# Mutating a nanobody against a Sphingomonadaceae helix-turn-helix protein

The target is a helix-turn-helix protein from Sphingomonadaceae.

Target sequence: MVRYLSLDETVSETIRILAENCRRRRAALGLSQAELAERTGIAVSHTSNIENARANPTVEILDLLAGEFGCRTAALLMPMDDEPSG

Starting nanobody, numbered sequentially along the chain: QVQLQESGGGLVQAGGSLRLSCTTSGFTFGVNVLSWFRQAPGEEREFVGAILVFDGDTDYADSVKGRFTISRDNAKNTFYLQMNSLKTEDTAVYYCAKIRSYSGLRKVSGVAYWGQGTQVTVSS

The predicted pose of the binder on its target:
Amino acid sequence: MVRYLSLDETVSETIRILAENCRRRRAALGLSQAELAERTGIAVSHTSNIENARANPTVEILDLLAGEFGCRTAALLMPMDDEPSG
Amino acid sequence: QVQLQESGGGLVQAGGSLRLSCTTSGFTFGVNVLSWFRQAPGEEREFVGAILVFDGDTDYADSVKGRFTISRDNAKNTFYLQMNSLKTEDTAVYYCAKIRSYSGLRKVSGVAYWGQGTQVTVSS
């Protein structure tokens, strides 16, 4: 039996926070992932990977997202207060 | 189809106040970061201030802090620049601008779309 370190253990908590921020803020604006990608110029696949905590995006990508969301870039890296429904 | 249109410019005496408007249209899901810039004759465009709609944060150039305030109307299609305690050095064409990315909100190179501009003239 090959024992492996869980890949989930190596995923940054900050990456998970970013994913949650992006999902919630995009949904609050009523944007699809494709619409957000179009407005930011970020590939749709990269947008999807960010929201599923499968990407470690650059600061430039975070800046583009923050510019469309209307928040500080740093806010994307902080836990959001409200409890999500469902 | 996207448009930013400034209005409310004019002639005002030093020490006076003026409110500029920036009406946005054609932006799917609106404009969520809006910057104001100004350009005096013979000078480059310079940052005045910005509003980040989702978090409600504002950012101002040092030269206007405490005198200028940016806000948005309840209909969410018009932004305002309230200019108080105006000085002759505030004389400029004022532009509203939608920025492309957060880090570019203070920079001309960070602007995705410009308005046409409105003239503000402050007389002594």

Every structure and binding verdict here is a computed prediction, not a measurement.

## The CDR2 and CDR1 loops

May I ask whether D55W, in the binder's CDR2, is bad news for binding?

Prediction: Yes, it is bad news. Neither the starting design nor the mutant can be placed reliably on the target, so contacts cannot say whether the lost negative charge or the bulky new ring is responsible. The starting design remains the current lead.

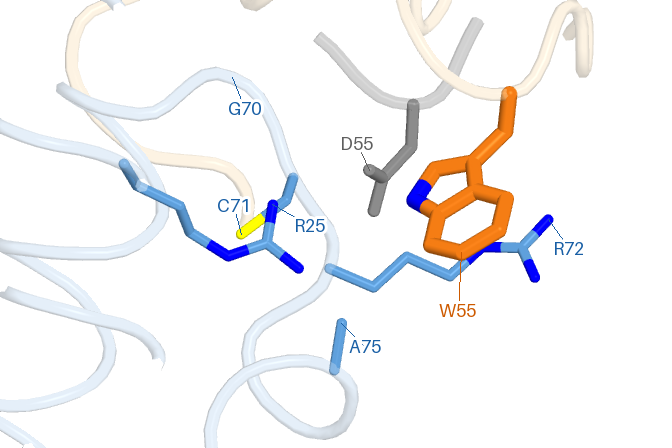
D55W with target Arg25, Gly70, Cys71 and Arg72, showing the old side chain in gray, the new one in orange and target residues in blue. Each close-up shows one of several predicted models, with close polar atoms joined by dashes; the description keeps to bonds found in a majority of the models.

Does F54Y, in CDR2, leave binding increased, decreased or unchanged?

Prediction: Essentially unchanged. Tyrosine keeps the aromatic ring and adds a hydroxyl. The binding geometry is uncertain with either residue, and the binder keeps Phe54.

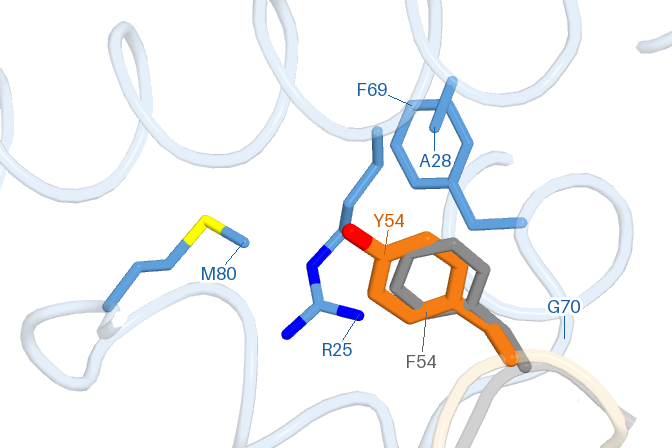
F54Y with target Arg25, Ala28, Phe69 and Gly70.

What does D55N do to binding?

Prediction: It weakens binding. Again there is no dependable complex to inspect. Asparagine is about the size of aspartate but neutral, so this result and D55W together suggest that the charge matters.

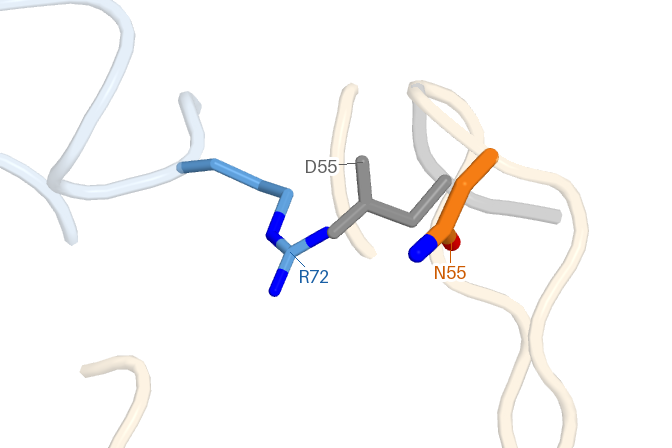
D55N with target Arg72, the old binder overlaid on the new pose.

Is L52Y, also in CDR2, an upgrade?

Prediction: No, a downgrade. A branched aliphatic side chain gives way to a larger, more rigid ring. With neither design docking convincingly, contacts offer no explanation.

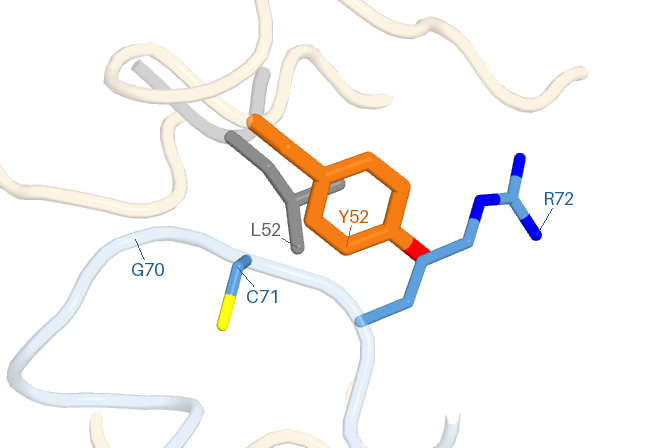
L52Y with target Gly70, Cys71 and Arg72.

Is binding worse or better with F29Y, in CDR1?

Prediction: Neither; it is about the same. This mutant does settle into a defined position, with binder Tyr29 resting against target Leu31 and Glu35 and hydrogen bonding to the glutamate. That brings no clear advantage, so the mutation is not kept.

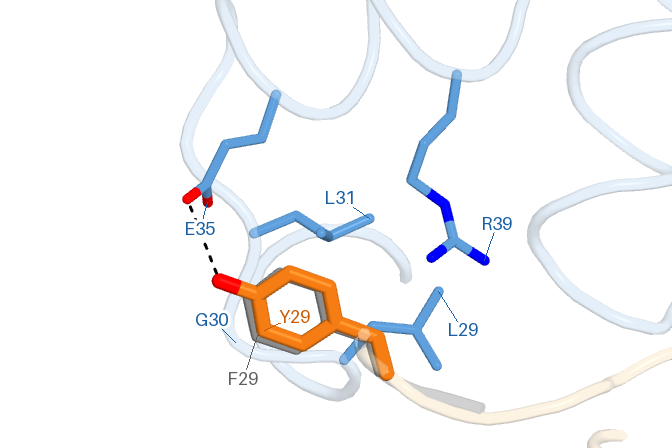
F29Y with target Leu31, Glu35 and Arg39.

Would ordering V33N, in CDR1, give me a better binder than I have now?

Prediction: Yes, a better binder. Where the valine design has no reliable placement, binder Asn33 hydrogen bonds to the backbone of Gly67, near the end of a target helix. Valine's hydrocarbon side chain cannot do this, so the amide plausibly helps anchor the loop. The V33N mutant becomes the current lead.

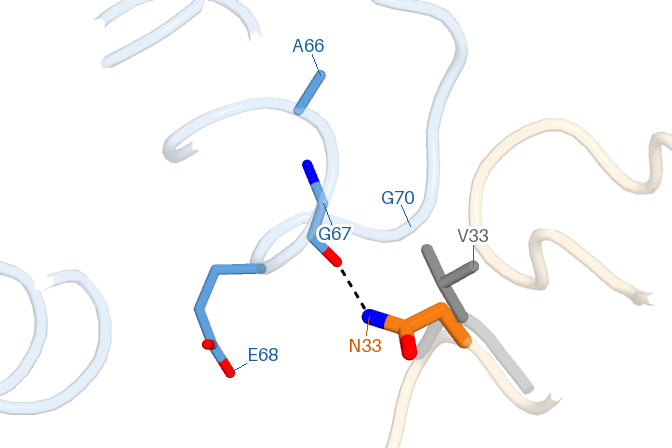
V33N with target Ala66, Gly67, Glu68 and Gly70.

Could you tell me whether N33F is bad news for binding?

Prediction: Yes, it is. The hydrogen bond to target Gly67 disappears, and the complex becomes uncertain again. Both valine and phenylalanine trail asparagine, which suggests that this site suits a compact polar group better than a hydrophobic one.

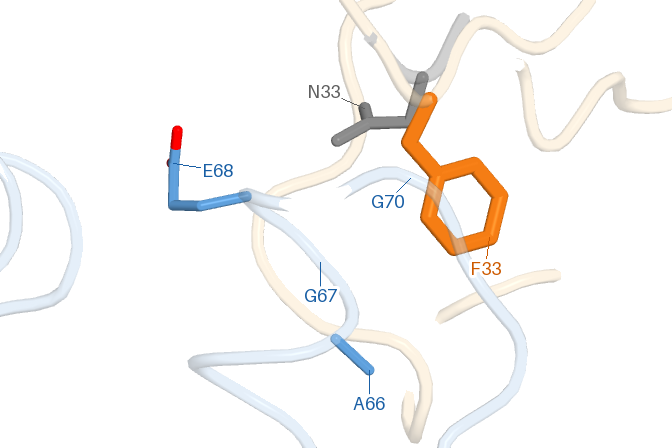
N33F with target Ala66, Gly67, Glu68 and Gly70.

How would you classify binding after F54L: increased, decreased or unchanged?

Prediction: Decreased. In the current lead, binder Phe54 lies against target Arg25, Ala28, Leu29 and Gly70, and shares a backbone hydrogen bond with that glycine. The leucine mutant finds no convincing placement. Since tyrosine is tolerated in the starting design, this patch probably favors a broad aromatic face over hydrophobicity alone.

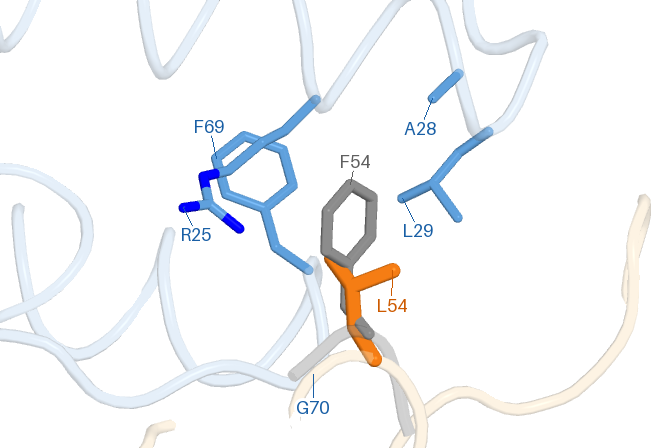
F54L with target Arg25, Ala28, Leu29 and Gly70.

## CDR3 and the target helix bearing Asp63 and Glu68

What happens to binding with Y102Q?

Prediction: Nothing notable; it holds steady. Binder Tyr102 touches target Arg72 and Thr73 and hydrogen bonds to the arginine. Glutamine instead touches target Ala66 and Arg72 and hydrogen bonds to Thr73, while binder Val53 gains a backbone bond to target Gly70. Both versions keep the main-chain hydrogen bond to target Asp63, which may explain the tolerance. Tyr102 stays.

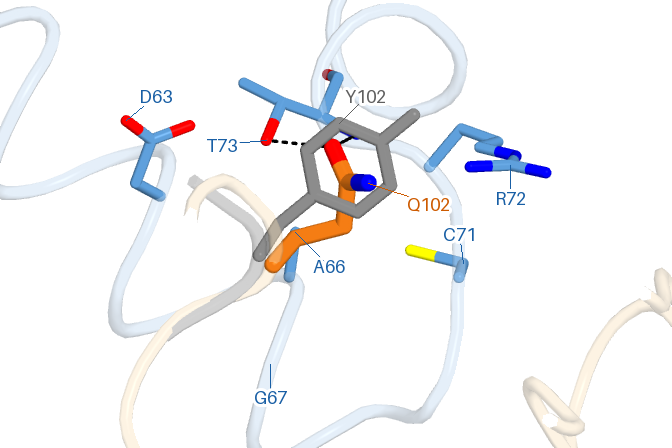
Y102Q with target Asp63, Ala66, Arg72 and Thr73.

Does S103R count as an upgrade?

Prediction: No, it is a large downgrade. Binder Ser103 sits against target Asp63 and hydrogen bonds to it, whereas the mutant has no trustworthy docking position. Arginine looks like a natural partner for aspartate, but its long side chain probably does not fit where serine does.

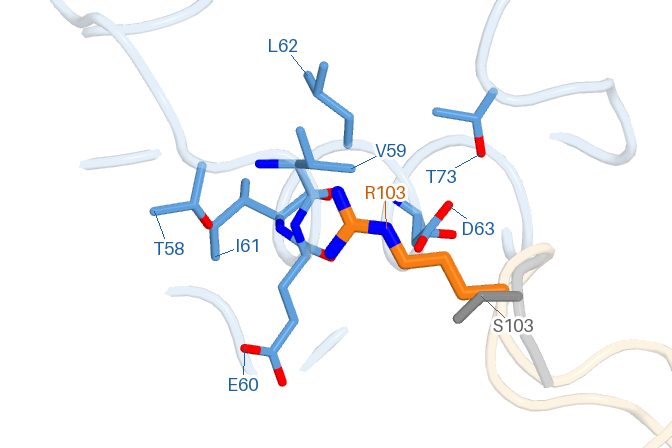
S103R overlaid on the earlier design's pose, with target Val59, Glu60, Asp63 and Thr73.

Does K98R make binding worse or better?

Prediction: Neither. Lysine and arginine both form a salt bridge with target Glu68, although arginine also brings its charge near the positive target Arg39. The backbone bond to target Gly70 shifts from binder Asp55 to Val53, and binder Ser103 loses its hydrogen bond to target Asp63. The preserved salt bridge may be what counts. Lys98 stays.

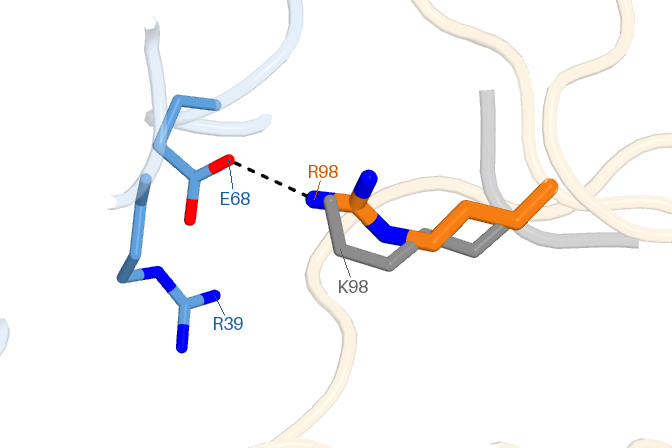
K98R with target Arg39 and Glu68.

## CDR1 and the target stretch from Leu29 to Arg39

If I order G30Y, do I get a better binder?

Prediction: No, an equivalent one. The backbone of binder Gly30 hydrogen bonds to target Arg39, while tyrosine makes no lasting contact. Binder Tyr102 also loses its hydrogen bond to target Arg72. The contacts do not explain why these losses cost so little, and the current lead stands.

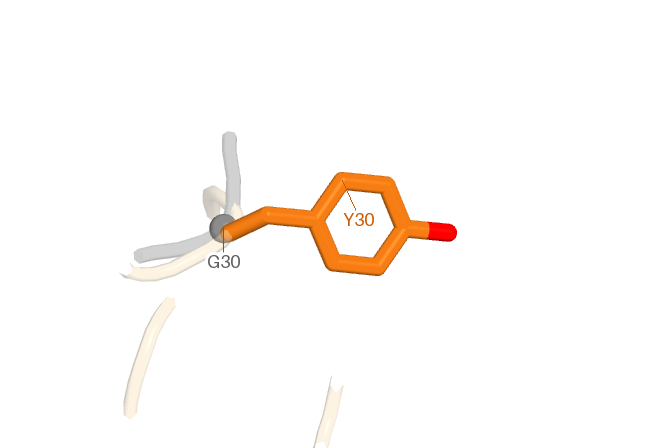
G30Y, with no target residue near enough to draw.

If you don't mind my asking, is F29N bad news for binding?

Prediction: No, it is good news. Binder Phe29 leans on target Gly30, Leu31 and Glu35, whereas asparagine hydrogen bonds to the backbone of target Leu29 and Gly30, where a helix turns into a loop. Helix ends often expose backbone groups, which may be why a short amide helps where phenylalanine and tyrosine perform alike. Although binder Tyr102 loses its hydrogen bond to target Arg72, F29N/V33N becomes the current lead.

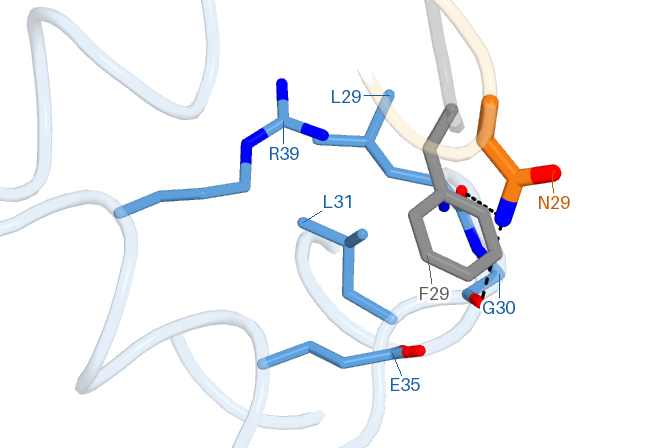
F29N with target Leu29, Gly30, Leu31 and Glu35.

## CDR2, CDR3 and the target stretch from Asp63 to Thr73

With L52F, is binding increased, decreased or unchanged?

Prediction: Greatly decreased. Both side chains rest on target Gly70 and Cys71, but contacts shift elsewhere. Binder Gly30 and Asp55 lose their backbone hydrogen bonds to target Arg39 and Gly70, respectively, and binder Ser101 leaves target Asp63. Binder Tyr102 and Ser103 gain contact with Asp63, and Tyr102 regains its bond to target Arg72, apparently without compensating. The larger ring may push the binder out of register.

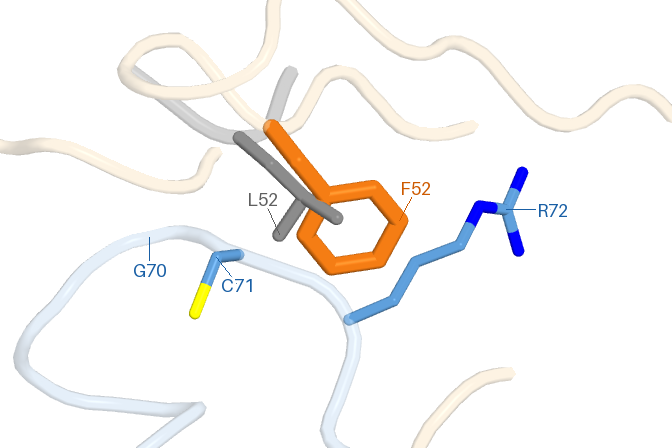
L52F with target Gly70, Cys71 and Arg72.

What effect does S103N have on binding?

Prediction: Nothing notable. Serine's hydrogen bond to target Asp63 gives way to packing against that residue by binder Asn103 and Tyr102. A fairly small, neutral side chain seems acceptable even without the bond. Ser103 stays.

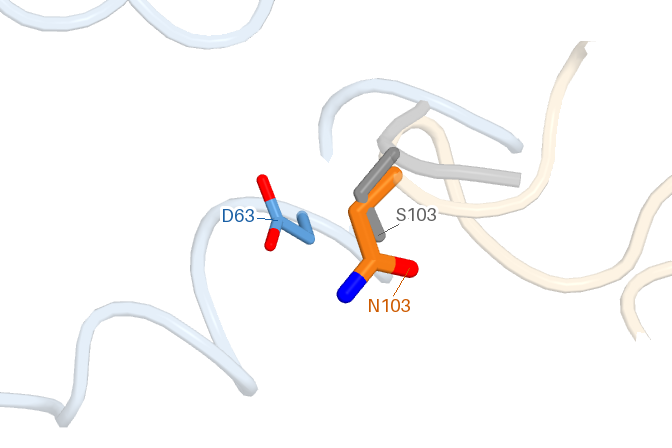
S103N with target Asp63.

Is I99A, in CDR3, an upgrade?

Prediction: Yes, an upgrade. Neither isoleucine nor alanine touches the target consistently, so contacts do not account for the gain. A smaller side chain might let the loop settle more comfortably, but that is conjecture. F29N/V33N/I99A becomes the current lead.

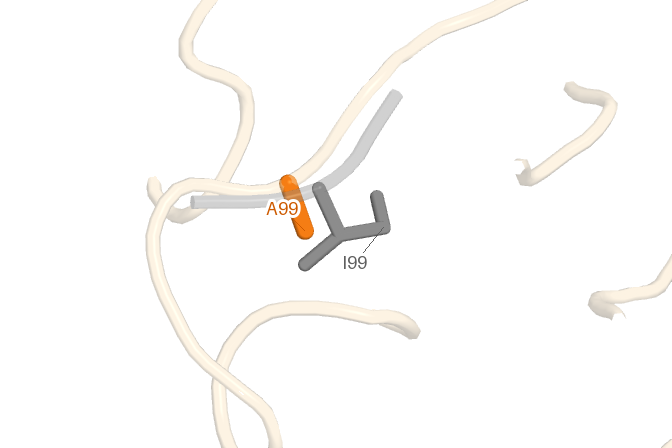
I99A, with no target residue close enough to show.

Is binding worse or better with S103D?

Prediction: Far worse. The hydrogen bond to target Asp63 is replaced by a negative charge pressed against that aspartate, and binder Phe27 loses contact with target Arg39. Binder Tyr102 does gain contact with target Thr73. Because the similarly sized asparagine is tolerated, charge repulsion is the likely cause.

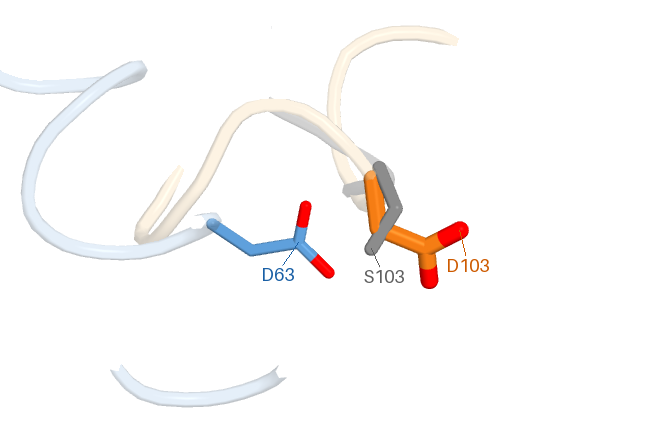
S103D with target Asp63.

Would ordering L52F, now alongside I99A, give me a better binder than the current lead?

Prediction: No, a much worse one. Binder Leu52 nestles against target Gly70 and Cys71, but phenylalanine only grazes them, while binder Tyr102 picks up contact with Cys71. Together with L52Y and the earlier L52F, this suggests that aromatic rings at position 52 fit this target loop poorly.

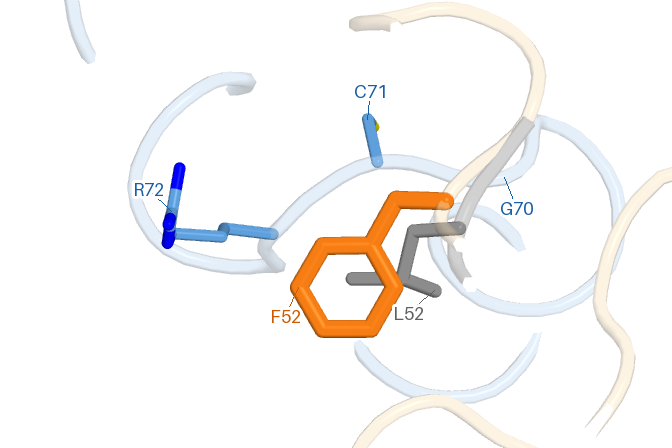
L52F with target Gly70, Cys71 and Arg72.

## CDR1 beside target Arg39

May I ask if F27N is bad news for binding?

Prediction: No, it is neither good nor bad. Asparagine lies against target Arg39 as phenylalanine does, so this contact appears not to need a ring. The binder keeps Phe27.

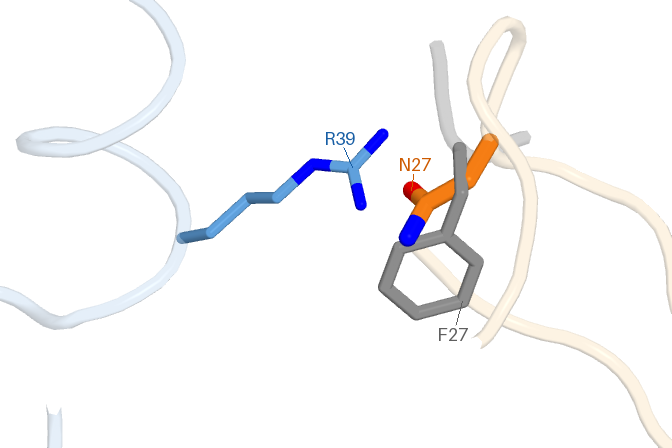
F27N with target Arg39.

## The whole interface

The best design is F29N/V33N/I99A, which has a confidently modeled interface and is predicted to bind far better than the starting nanobody.

Final sequence: QVQLQESGGGLVQAGGSLRLSCTTSGFTNGVNNLSWFRQAPGEEREFVGAILVFDGDTDYADSVKGRFTISRDNAKNTFYLQMNSLKTEDTAVYYCAKARSYSGLRKVSGVAYWGQGTQVTVSS

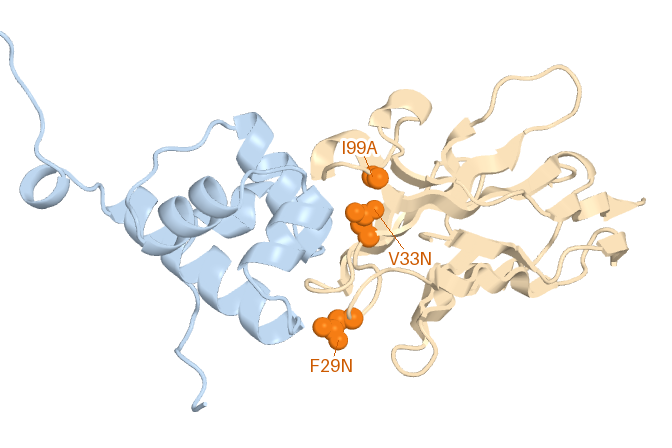
The final complex, with the target in pale blue, the binder in pale orange and the side chains changed by F29N/V33N/I99A as orange spheres.

In CDR1, the predictions favor short amides that reach the target's backbone: binder Asn29 at target Leu29 and Gly30, and binder Asn33 at target Gly67. Binder Asn32, which is untested, similarly bonds to the backbone of target Glu68. The main chain of binder Thr28 and Gly30 engages target Arg39, though G30Y is tolerated.

In CDR2, they favor leucine at 52 against target Gly70 and Cys71, an aromatic ring at 54 over target Arg25, Ala28 and Leu29, and aspartate at 55. In the final model, binder Asp55 forms a salt bridge with target Arg25, a possible reason its neutral replacements fare worse. The untested binder Asp57 pairs with target Arg72.

In CDR3, they favor a positive charge at 98 for target Glu68, alanine over isoleucine at 99, and a small, neutral polar residue at 103 beside target Asp63. Binder Ser101 and the backbone at 102 also meet that aspartate, and position 102 accepts tyrosine or glutamine.

The predictions argue against hydrophobic residues at binder position 33, aromatic rings at 52, losing the ring at 54 or the charge at 55, and placing either arginine or aspartate at 103.